# Nanobody substitutions against a bacterial DUF4240 protein

The target is a bacterial DUF4240 domain-containing protein.

Target sequence: MTEQQFWEMLEQLDWTHEGDDGRVVQPVVQTLARLPDEEIFEFDNILARKLHELDSRELVQKHYEKREKFSEDRFLYNRCVAVVNGREYYEAILARREKLDPDLGFEAILYVAEDAWDQKHPDKAGEYPHVPEPDYESGSNTALRESVKQNSTVPSLTVFLRRLFRRGDNKRKK

Starting nanobody, numbered sequentially along the chain: QVQLQESGGGLVQPGGSLRLSCAASGTDIRYHLLGWYRQAPGKERELVASITASGKTQYAESVEGRFTISRDNVKNTLYLQMNSLKPEDTAMYYCRDLNRDSWGQGTQVTVSS

Folding the sequences together gives this model.
């Protein structure tokens, strides 16, 4: 899967179900479930790369300046909005021509590759074999955060734990 | 900061047409996902149409083929062309910027004989 194909895939998001993130992402899940496993994994890697490139100190400071509360998980979900709202918005954020909205989130996009894999392999559901690269958790981009991330025993462990414990929560974050 | 201002609503007979406009200020809509929503009496607000920055459109099944969403990035304005209007299209119509979670005040569309 190329980056161009990734963005074309995200144009399949069904905004007629806005407010129900599980339904919004379903066309993408369905399309990925018909592809080879390697394409599902590469979708997951491209998503991780796009989120990783938004994990910068500048974006945290610009979008949370004068905010009373900052959350690294909320920042991840805000970055998900930059991806799901389309390539033009994502690129405008990178170029500093646009701002993230700190009150918007779209956590469901993080699980689309796993959900597609589970649908394709129902006899192995819950055994998704891929860990996306790079790490997309907030603070993991040490070059753009201008810091050294500490306290991870495995670079992708937090992503794994997030996926493991997300069951039953499919609502858009407020 | 961000303001969305709808206009073009009114009373129209079945089979008639209306064009709704949504003028945006305080934000540049060029890169944004935009939508028209409606809320009929006693019903929940629903998305009627959406348009991406690349110009890809989506429509609720109930309006597909009758309504056309469009955008003018130079005028910073979103449009909804509504043709072949039916009594069931009677609602308050809202525009929304999905990148800012911003709503307009709404414009009333009433379709009756």
């Amino acid at each position: 899967m190329t980056e161009q194909q990734f963005w074309e895939m995200l144009e399949q998001l069904d905004w007629t179900h806005e407010g129900d993130d599980g339904r919004v992402v379903q066309p993408v899940v369905q399309t990925l479930a018909r592809l080879p496993d390697e394409e599902i994994f590469e979708f997951d890697n491209i998503l991780a790369r796009k989120l990783h490139e938004l994990d910068s100190r500048e974006l945290v400071q610009k979008h949370y300046e004068k905010r009373e509360k900052f959350s690294e998980d909320r920042f991840l979900y805000n970055r998900c909005v930059a991806v799901v709202n389309g390539r033009e918005y994502y690129e405008a954020i990178l170029a500093r021509r646009e701002k993230l909205d700190p009150d918007l989130g779209f956590e469901a996009i993080l699980y689309v590759a796993e959900d597609a894999w589970d649908q394709k392999h129902p006899d192995k559901a819950g055994e998704y074999p891929h860990v996306p690269e790079p790490d997309y958790e907030s603070g993991s981009n040490t070059a753009l955060r201008e810091s050294v991330k500490q306290n991870s025993t495995v670079p992708s462990l937090t992503v794994f734990l997030r996926r493991l414990f997300r069951r039953g929560d499919n609502k858009r974050k407020k | 900061q961000v303001q969305l201002q709808e206009s073009g609503g009114g009373l129209v007979q079945p089979g008639g047409s209306l064009r709704l406009s949504c003028a945006a200020s305080g934000t540049d809509i060029r890169y944004h996902l935009l939508g028209w929503y409606r809320q009929a009496p006693g019903k929940e607000r629903e998305l009627v149409a959406s348009i991406t920055a690349s110009g890809k459109t989506q429509y609720a099944e109930s309006v597909e083929g009758r309504f056309t969403i469009s955008r003018d990035n130079v005028k910073n304005t979103l449009y909804l062309q509504m043709n072949s209007l039916k009594p069931e299209d009677t609602a308050m119509y809202y525009c929304r910027d999905l990148n800012r979670d911003s709503w307009g005040q709404g414009t009333q569309v009433t379709v009756s004989s």

All structures and binding changes described here are computer predictions, not laboratory measurements.

## 1. Position 59

The candidate changes Y to I at binder position 59, in CDR2, where the tyrosine only grazes target T16. The substitution is computed to be unfavorable. I59 has no lasting target contact, while binder Y31 loses target E98 and binder N99 loses its hydrogen bond to target N85. These distant effects may reflect a shift in pose, but local contacts do not explain them.

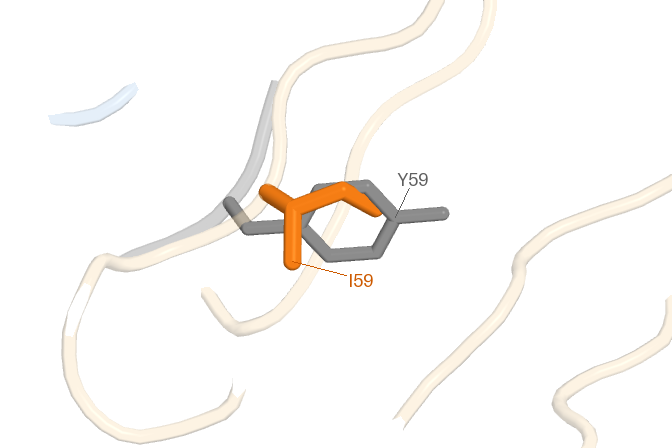
Y to I at position 59, with no target residue near enough to draw; close-ups show the old side chain in gray, the new in orange and target residues in blue. The close-ups each come from a single predicted structure, whose polar contacts are dashed; the text follows the consensus of the predictions, so the two can differ.

## 2. Position 31

In CDR1, Y31 lies against target E88, Y89, A92 and E98. Changing Y to R at position 31 brings a large predicted loss, and the complex cannot be modelled with confidence. Despite the nearby glutamates, a long, charged side chain probably suits this partly hydrophobic helix surface poorly.

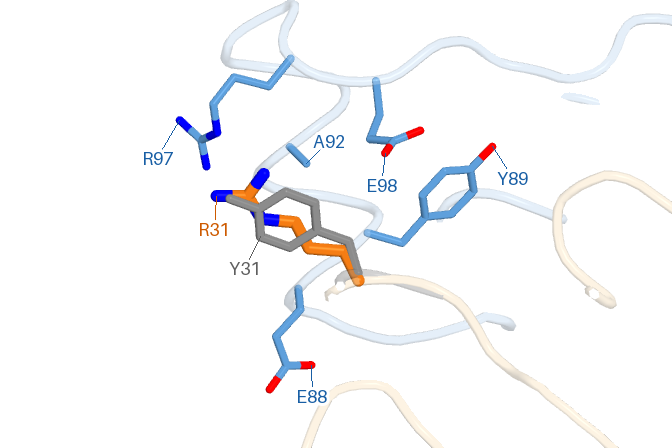
Y to R at position 31, overlaid on the baseline pose with target E88, Y89, A92, R97 and E98.

## 3. Position 98

This candidate substitutes L to I at position 98, a CDR3 residue resting against target E18. The change is predicted to be very harmful, leaving no reliable pose. Isoleucine is the same size as leucine but branches next to the backbone, which may disturb the loop's shape.

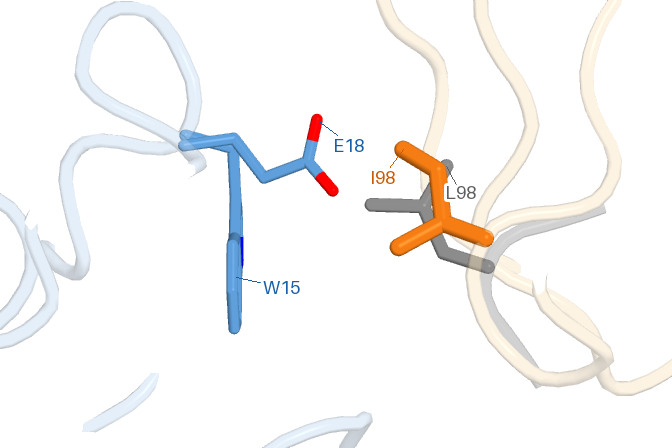
L to I at position 98, near target W15 and E18.

## 4. Positions 31 and 101

Y to F at position 31 is paired with D to P at position 101. Binder Y31 touches target E88, Y89, A92 and E98, and binder D101, in CDR3, touches target L104. The result is a predicted loss. F31 retains only E88 and A92, and P101 merely brushes the target's own D101, although binder L98 gains target W15. Removing the hydroxyl or stiffening CDR3 could be responsible; the pair does not separate them.

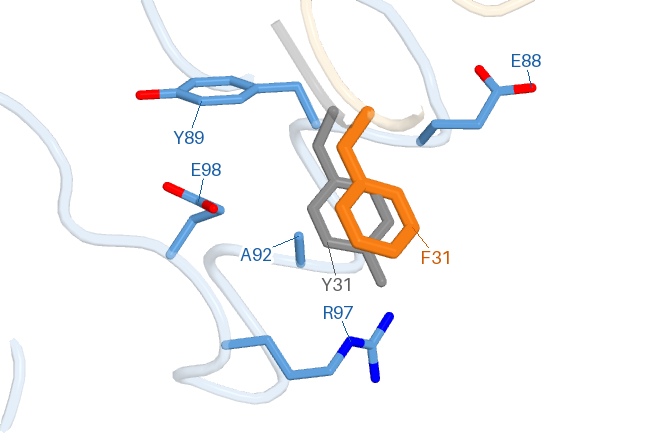
Y to F at position 31, beside target E88, Y89, A92, R97 and E98.

## 5. Positions 58 and 99

The substitutions are Q to L at position 58 and N to D at position 99. In CDR2, Q58 hydrogen-bonds to the target backbone at L13 and W15 and touches D14. In CDR3, N99 hydrogen-bonds to target N85 and lies against Y89. The pair is computed to be strongly unfavorable, with no trustworthy pose. Leucine cannot make glutamine's hydrogen bonds, and aspartate swaps a donor for negative charge against an acidic target, so either could be the cause.

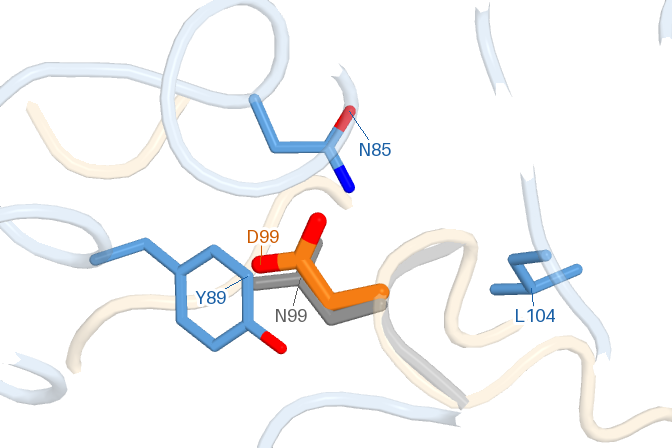
N to D at position 99, overlaid on the baseline pose with target N85, Y89 and L104.

## 6. Positions 56 and 100

This candidate combines K to N at position 56 with R to D at position 100. K56, in CDR2, touches target E11 and hydrogen-bonds to its backbone. R100, in CDR3, forms a salt bridge with target E98 and hydrogen-bonds to Y89 and the K99 backbone.

Together the substitutions are predicted to be harmless, but the baseline stays. N56 preserves the backbone bond, while D100 only skims target D101 and L104. The arginine's interactions appear dispensable, perhaps because exposed polar groups are served about as well by water.

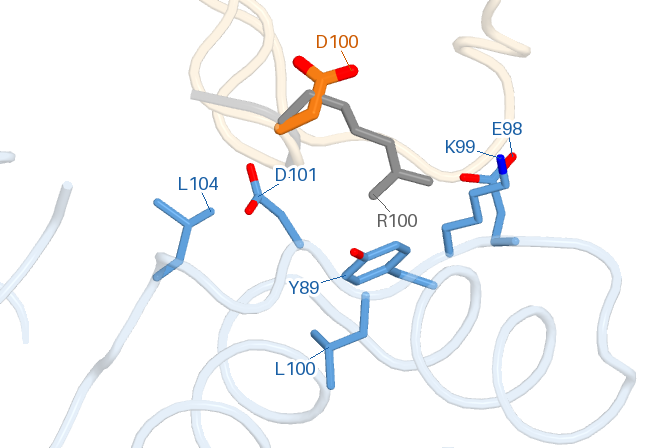
R to D at position 100, with target Y89, E98, K99, D101 and L104.

## 7. Position 52

T52, in CDR2, has no consistent contact with the target. Changing T to N at position 52 is computed to be favorable, and the candidate becomes the baseline. N52 hydrogen-bonds to target E11, probably because its amide reaches farther than threonine's hydroxyl. Binder L33 also gains target N85, while binder S54 gives up its bond to E11 and Q58 stops touching target D14.

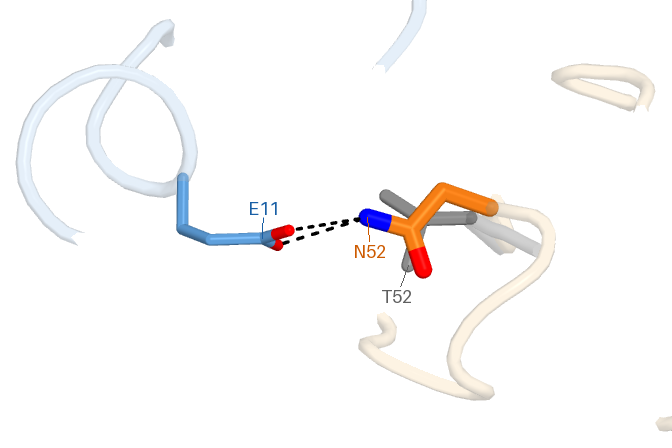
T to N at position 52, next to target E11.

## 8. Position 53

The substitution is A to V at position 53, where the CDR2 alanine sits against target E88. A large predicted loss follows, and no dependable pose emerges. The space beside this target helix may admit little more than a methyl group.

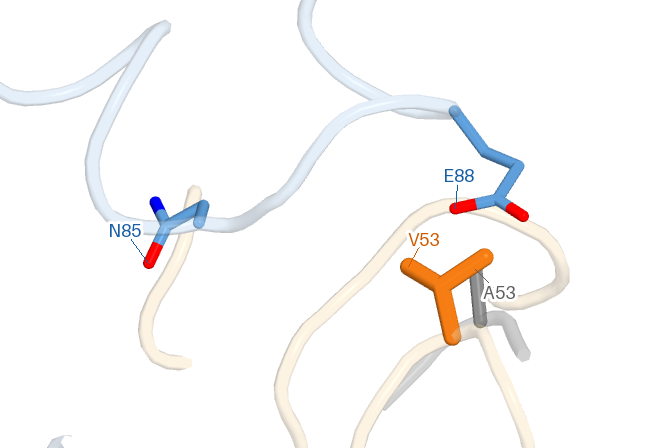
A to V at position 53, near target N85 and E88.

## 9. Positions 33 and 50

L to F at position 33 accompanies S to N at position 50. L33, in CDR1, contacts target W15 and N85, while S50, in CDR2, lightly touches W15. The combination is predicted to be very harmful. F33 keeps W15 but loses N85, N50 remains marginal, and binder framework residue L47 loses W15. Enlarging both side chains may crowd the tryptophan, though neither can be singled out.

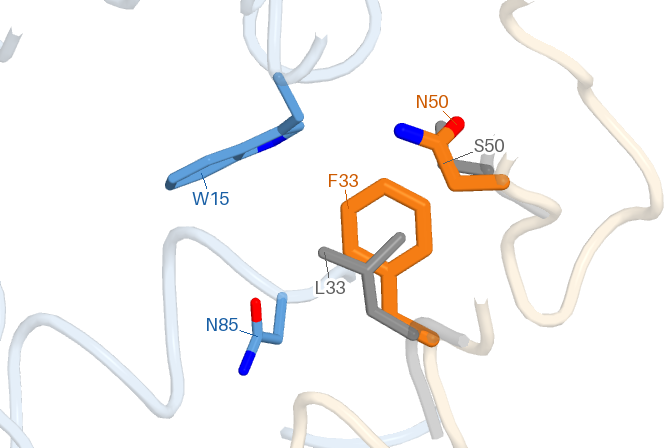
L to F at position 33 and S to N at position 50, with target W15 and N85.

## 10. Position 31

This candidate changes Y to I at position 31. In the current baseline, Y31 contacts target E88, Y89, A92 and E98 and hydrogen-bonds to R97. The substitution yields a predicted gain and is carried forward.

I31 touches only E88. Binder S54 recovers its bond to target E11, but L33 loses target N85, and R100 loses its bonds to target Y89 and K99. The sparser contacts do not explain the gain; a smaller aliphatic group may let the binder seat better than a ring or arginine does.

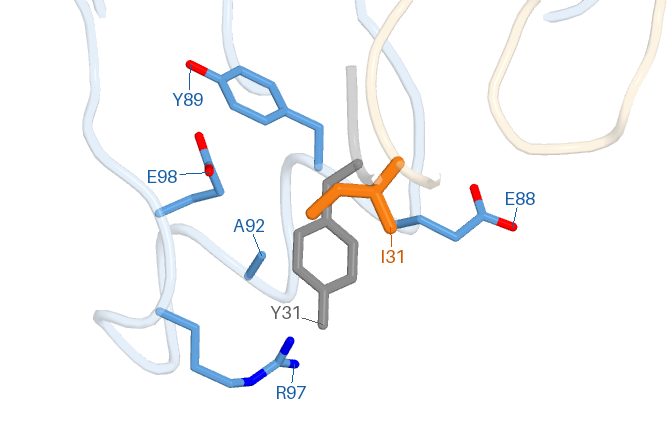
Y to I at position 31, beside target E88, Y89, A92, R97 and E98.

## 11. Position 99

Binder N99 lies against target N85 and Y89, hydrogen-bonding to N85 through its side chain and to Y89 through its backbone. Changing N to L at position 99 is computed to be strongly unfavorable. L99 contacts target W15, V81 and N85 without those bonds. Binder L98 gains W15, and binder D101 loses target L104. Hydrophobic contact apparently cannot replace the neutral amide, which also fits the earlier candidate containing D99.

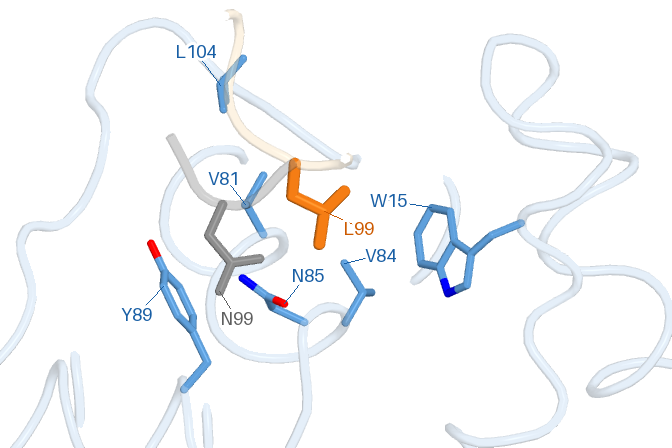
N to L at position 99, with target W15, V81, N85, Y89 and L104.

## 12. Position 50

The candidate substitutes S to D at position 50, at the fringe of target W15. The predicted loss is large, and the binder's placement becomes uncertain. A bigger, charged group may be hard to accommodate beside the tryptophan. Limited room would also fit the candidate containing N50.

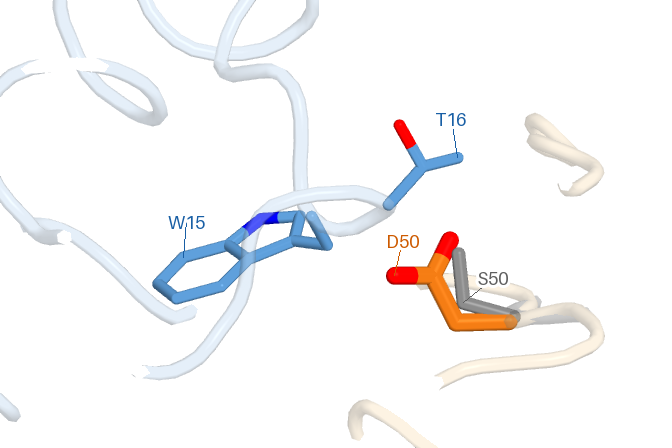
S to D at position 50, overlaid on the baseline pose with target W15 and T16.

## 13. Position 101

Binder D101 rests against target L104. On its own, D to S at position 101 is predicted to be neutral and is not adopted. S101 keeps L104 and hydrogen-bonds to target D101 through both side chain and backbone. Binder I31, L33 and L98 also gain target E98, N85 and W15, respectively. Serine seems a natural partner for aspartate, yet the added contacts bring no clear computed benefit.

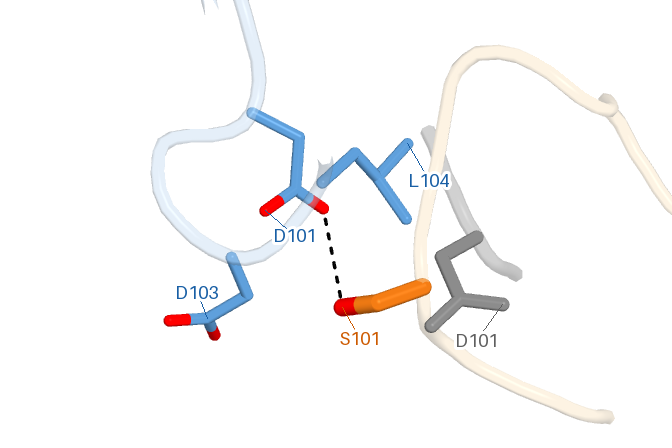
D to S at position 101, near target D101, D103 and L104.

## 14. Positions 52 and 53

The substitutions are N to L at position 52, which hydrogen-bonds to target E11, and A to L at position 53, which touches target E88. The pair is predicted to be severely harmful and gives no credible pose. L52 cannot donate the hydrogen bond, and L53 adds bulk where valine was already disfavored. Both are plausible causes.

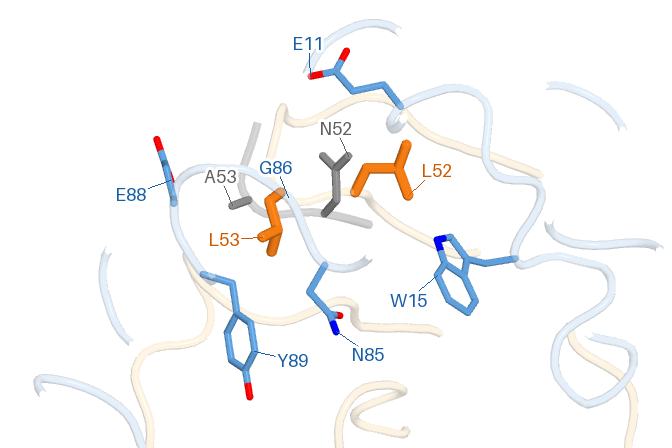
N to L at position 52 and A to L at position 53, with target E11, W15, N85, E88 and Y89.

## 15. Position 57

This candidate changes T to L at position 57, a CDR2 residue without a persistent target contact. Predicted binding is essentially unchanged, so the baseline stands. L57 likewise stays clear of the target, which probably explains the tolerance. Elsewhere, binder Q58 gains packing with target W15, and L98 with target E18.

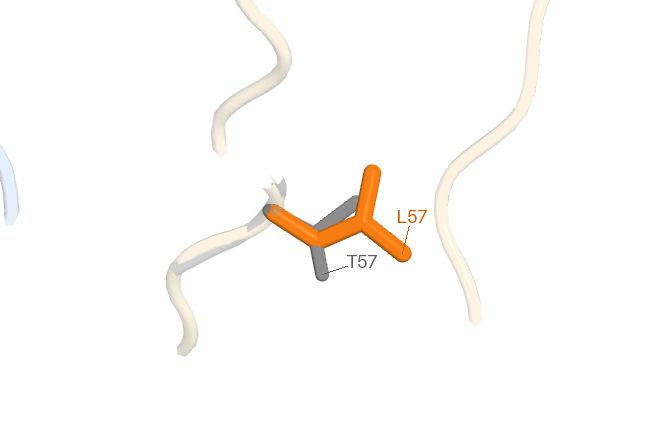
T to L at position 57, with no target residue near enough to draw.

## 16. Position 31

I31 contacts target E88. The substitution I to L at position 31 is computed to be neutral, and isoleucine is retained. L31 touches E88 too, while binder A53 loses that residue and L98 gains target E18. This position seems to prefer a medium aliphatic side chain, regardless of where it branches.

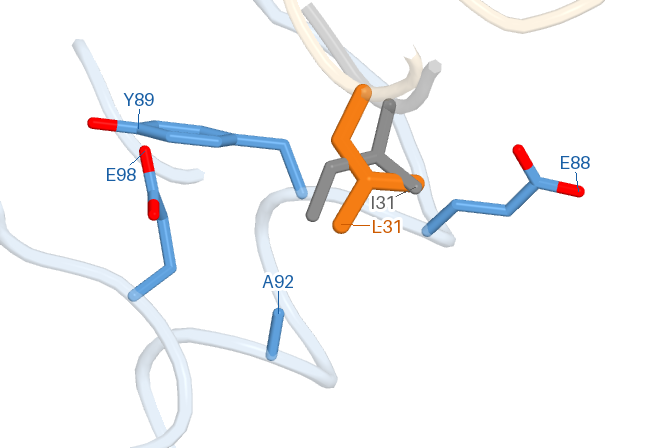
I to L at position 31, beside target E88, Y89, A92 and E98.

## 17. Positions 100 and 101

R to Y at position 100 is combined with D to S at position 101. In the baseline, R100 forms a salt bridge with target E98, and binder D101 touches target L104. The pair is predicted to be helpful, and both substitutions enter the baseline.

Y100 hydrogen-bonds to target E98 and lies against target D101. S101 bonds to that aspartate through side chain and backbone and keeps L104. Binder I31 gains E98, and the L98 backbone bonds to target N85. Since S101 alone was neutral, the gain probably comes from tyrosine, alone or together with serine. Its hydroxyl still serves E98, while its ring adds a packing surface.

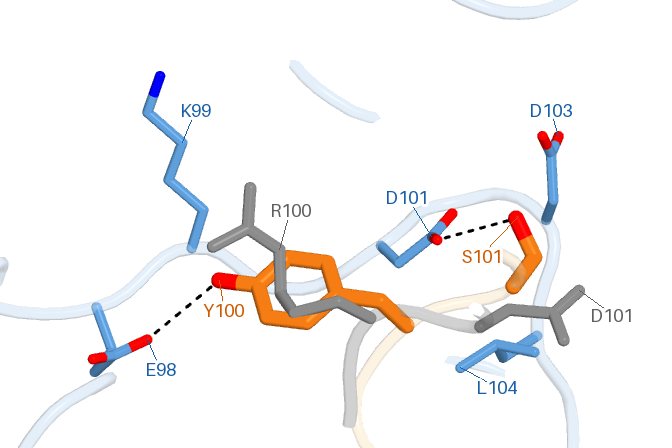
R to Y at position 100 and D to S at position 101, with target E98, K99, D101, D103 and L104.

## 18. Position 52

The candidate changes N to K at position 52, where the asparagine hydrogen-bonds to target E11. This produces a predicted loss, and N52 stays. K52 lies along E11 and bonds to the target backbone at E11 and L13 instead of forming a salt bridge. The binder's L98 backbone also loses its bond to target N85. Lysine may simply be too long to meet the carboxylate.

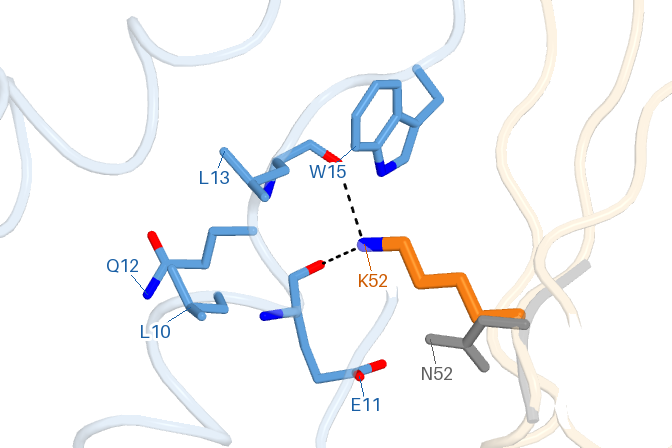
N to K at position 52, near target L10, E11, Q12, L13 and W15.

## What the predictions favor

The best design overall is candidate 17, which carries T to N at position 52, Y to I at position 31, R to Y at position 100 and D to S at position 101. Its interface is modelled confidently, with a large predicted gain over the start.

Final sequence: QVQLQESGGGLVQPGGSLRLSCAASGTDIRIHLLGWYRQAPGKERELVASINASGKTQYAESVEGRFTISRDNVKNTLYLQMNSLKPEDTAMYYCRDLNYSSWGQGTQVTVSS

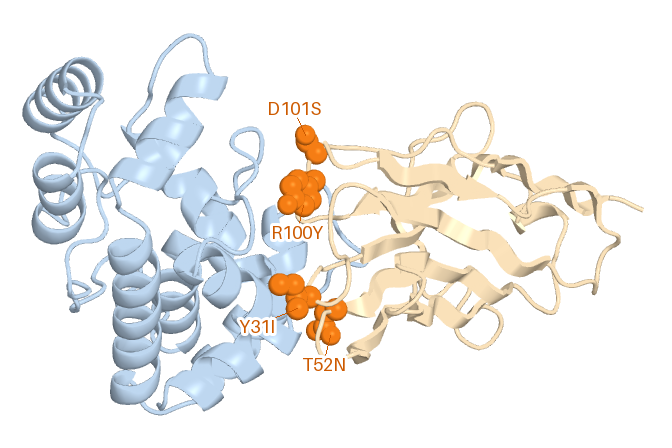
The final complex, with the target in pale blue, the binder in pale orange and side chains that differ from the start as orange spheres.

Although the target is acidic, the predictions favor well-placed neutral hydrogen-bond donors over added positive charge. Binder N52 and S54 meet target E11, H32 and Y100 meet target E98, and S101 meets target D101. Binder N99 pairs with target N85 and is best left as asparagine. Q58 and K56 bond to the target backbone, while Y37 and R96, neither of them varied, hold target E18.

Nonpolar contacts appear to depend on fit. Binder L33, L47 and L98 surround target W15, and position 31 favors isoleucine or leucine against target E88. Positions 50 and 53 are best kept small, and Y59 is worth retaining despite its slight contact. Position 57 tolerates leucine.

The predictions argue against arginine at binder position 31, aspartate at 50, lysine at 52, valine at 53, isoleucine at 59 or 98, and leucine at 99.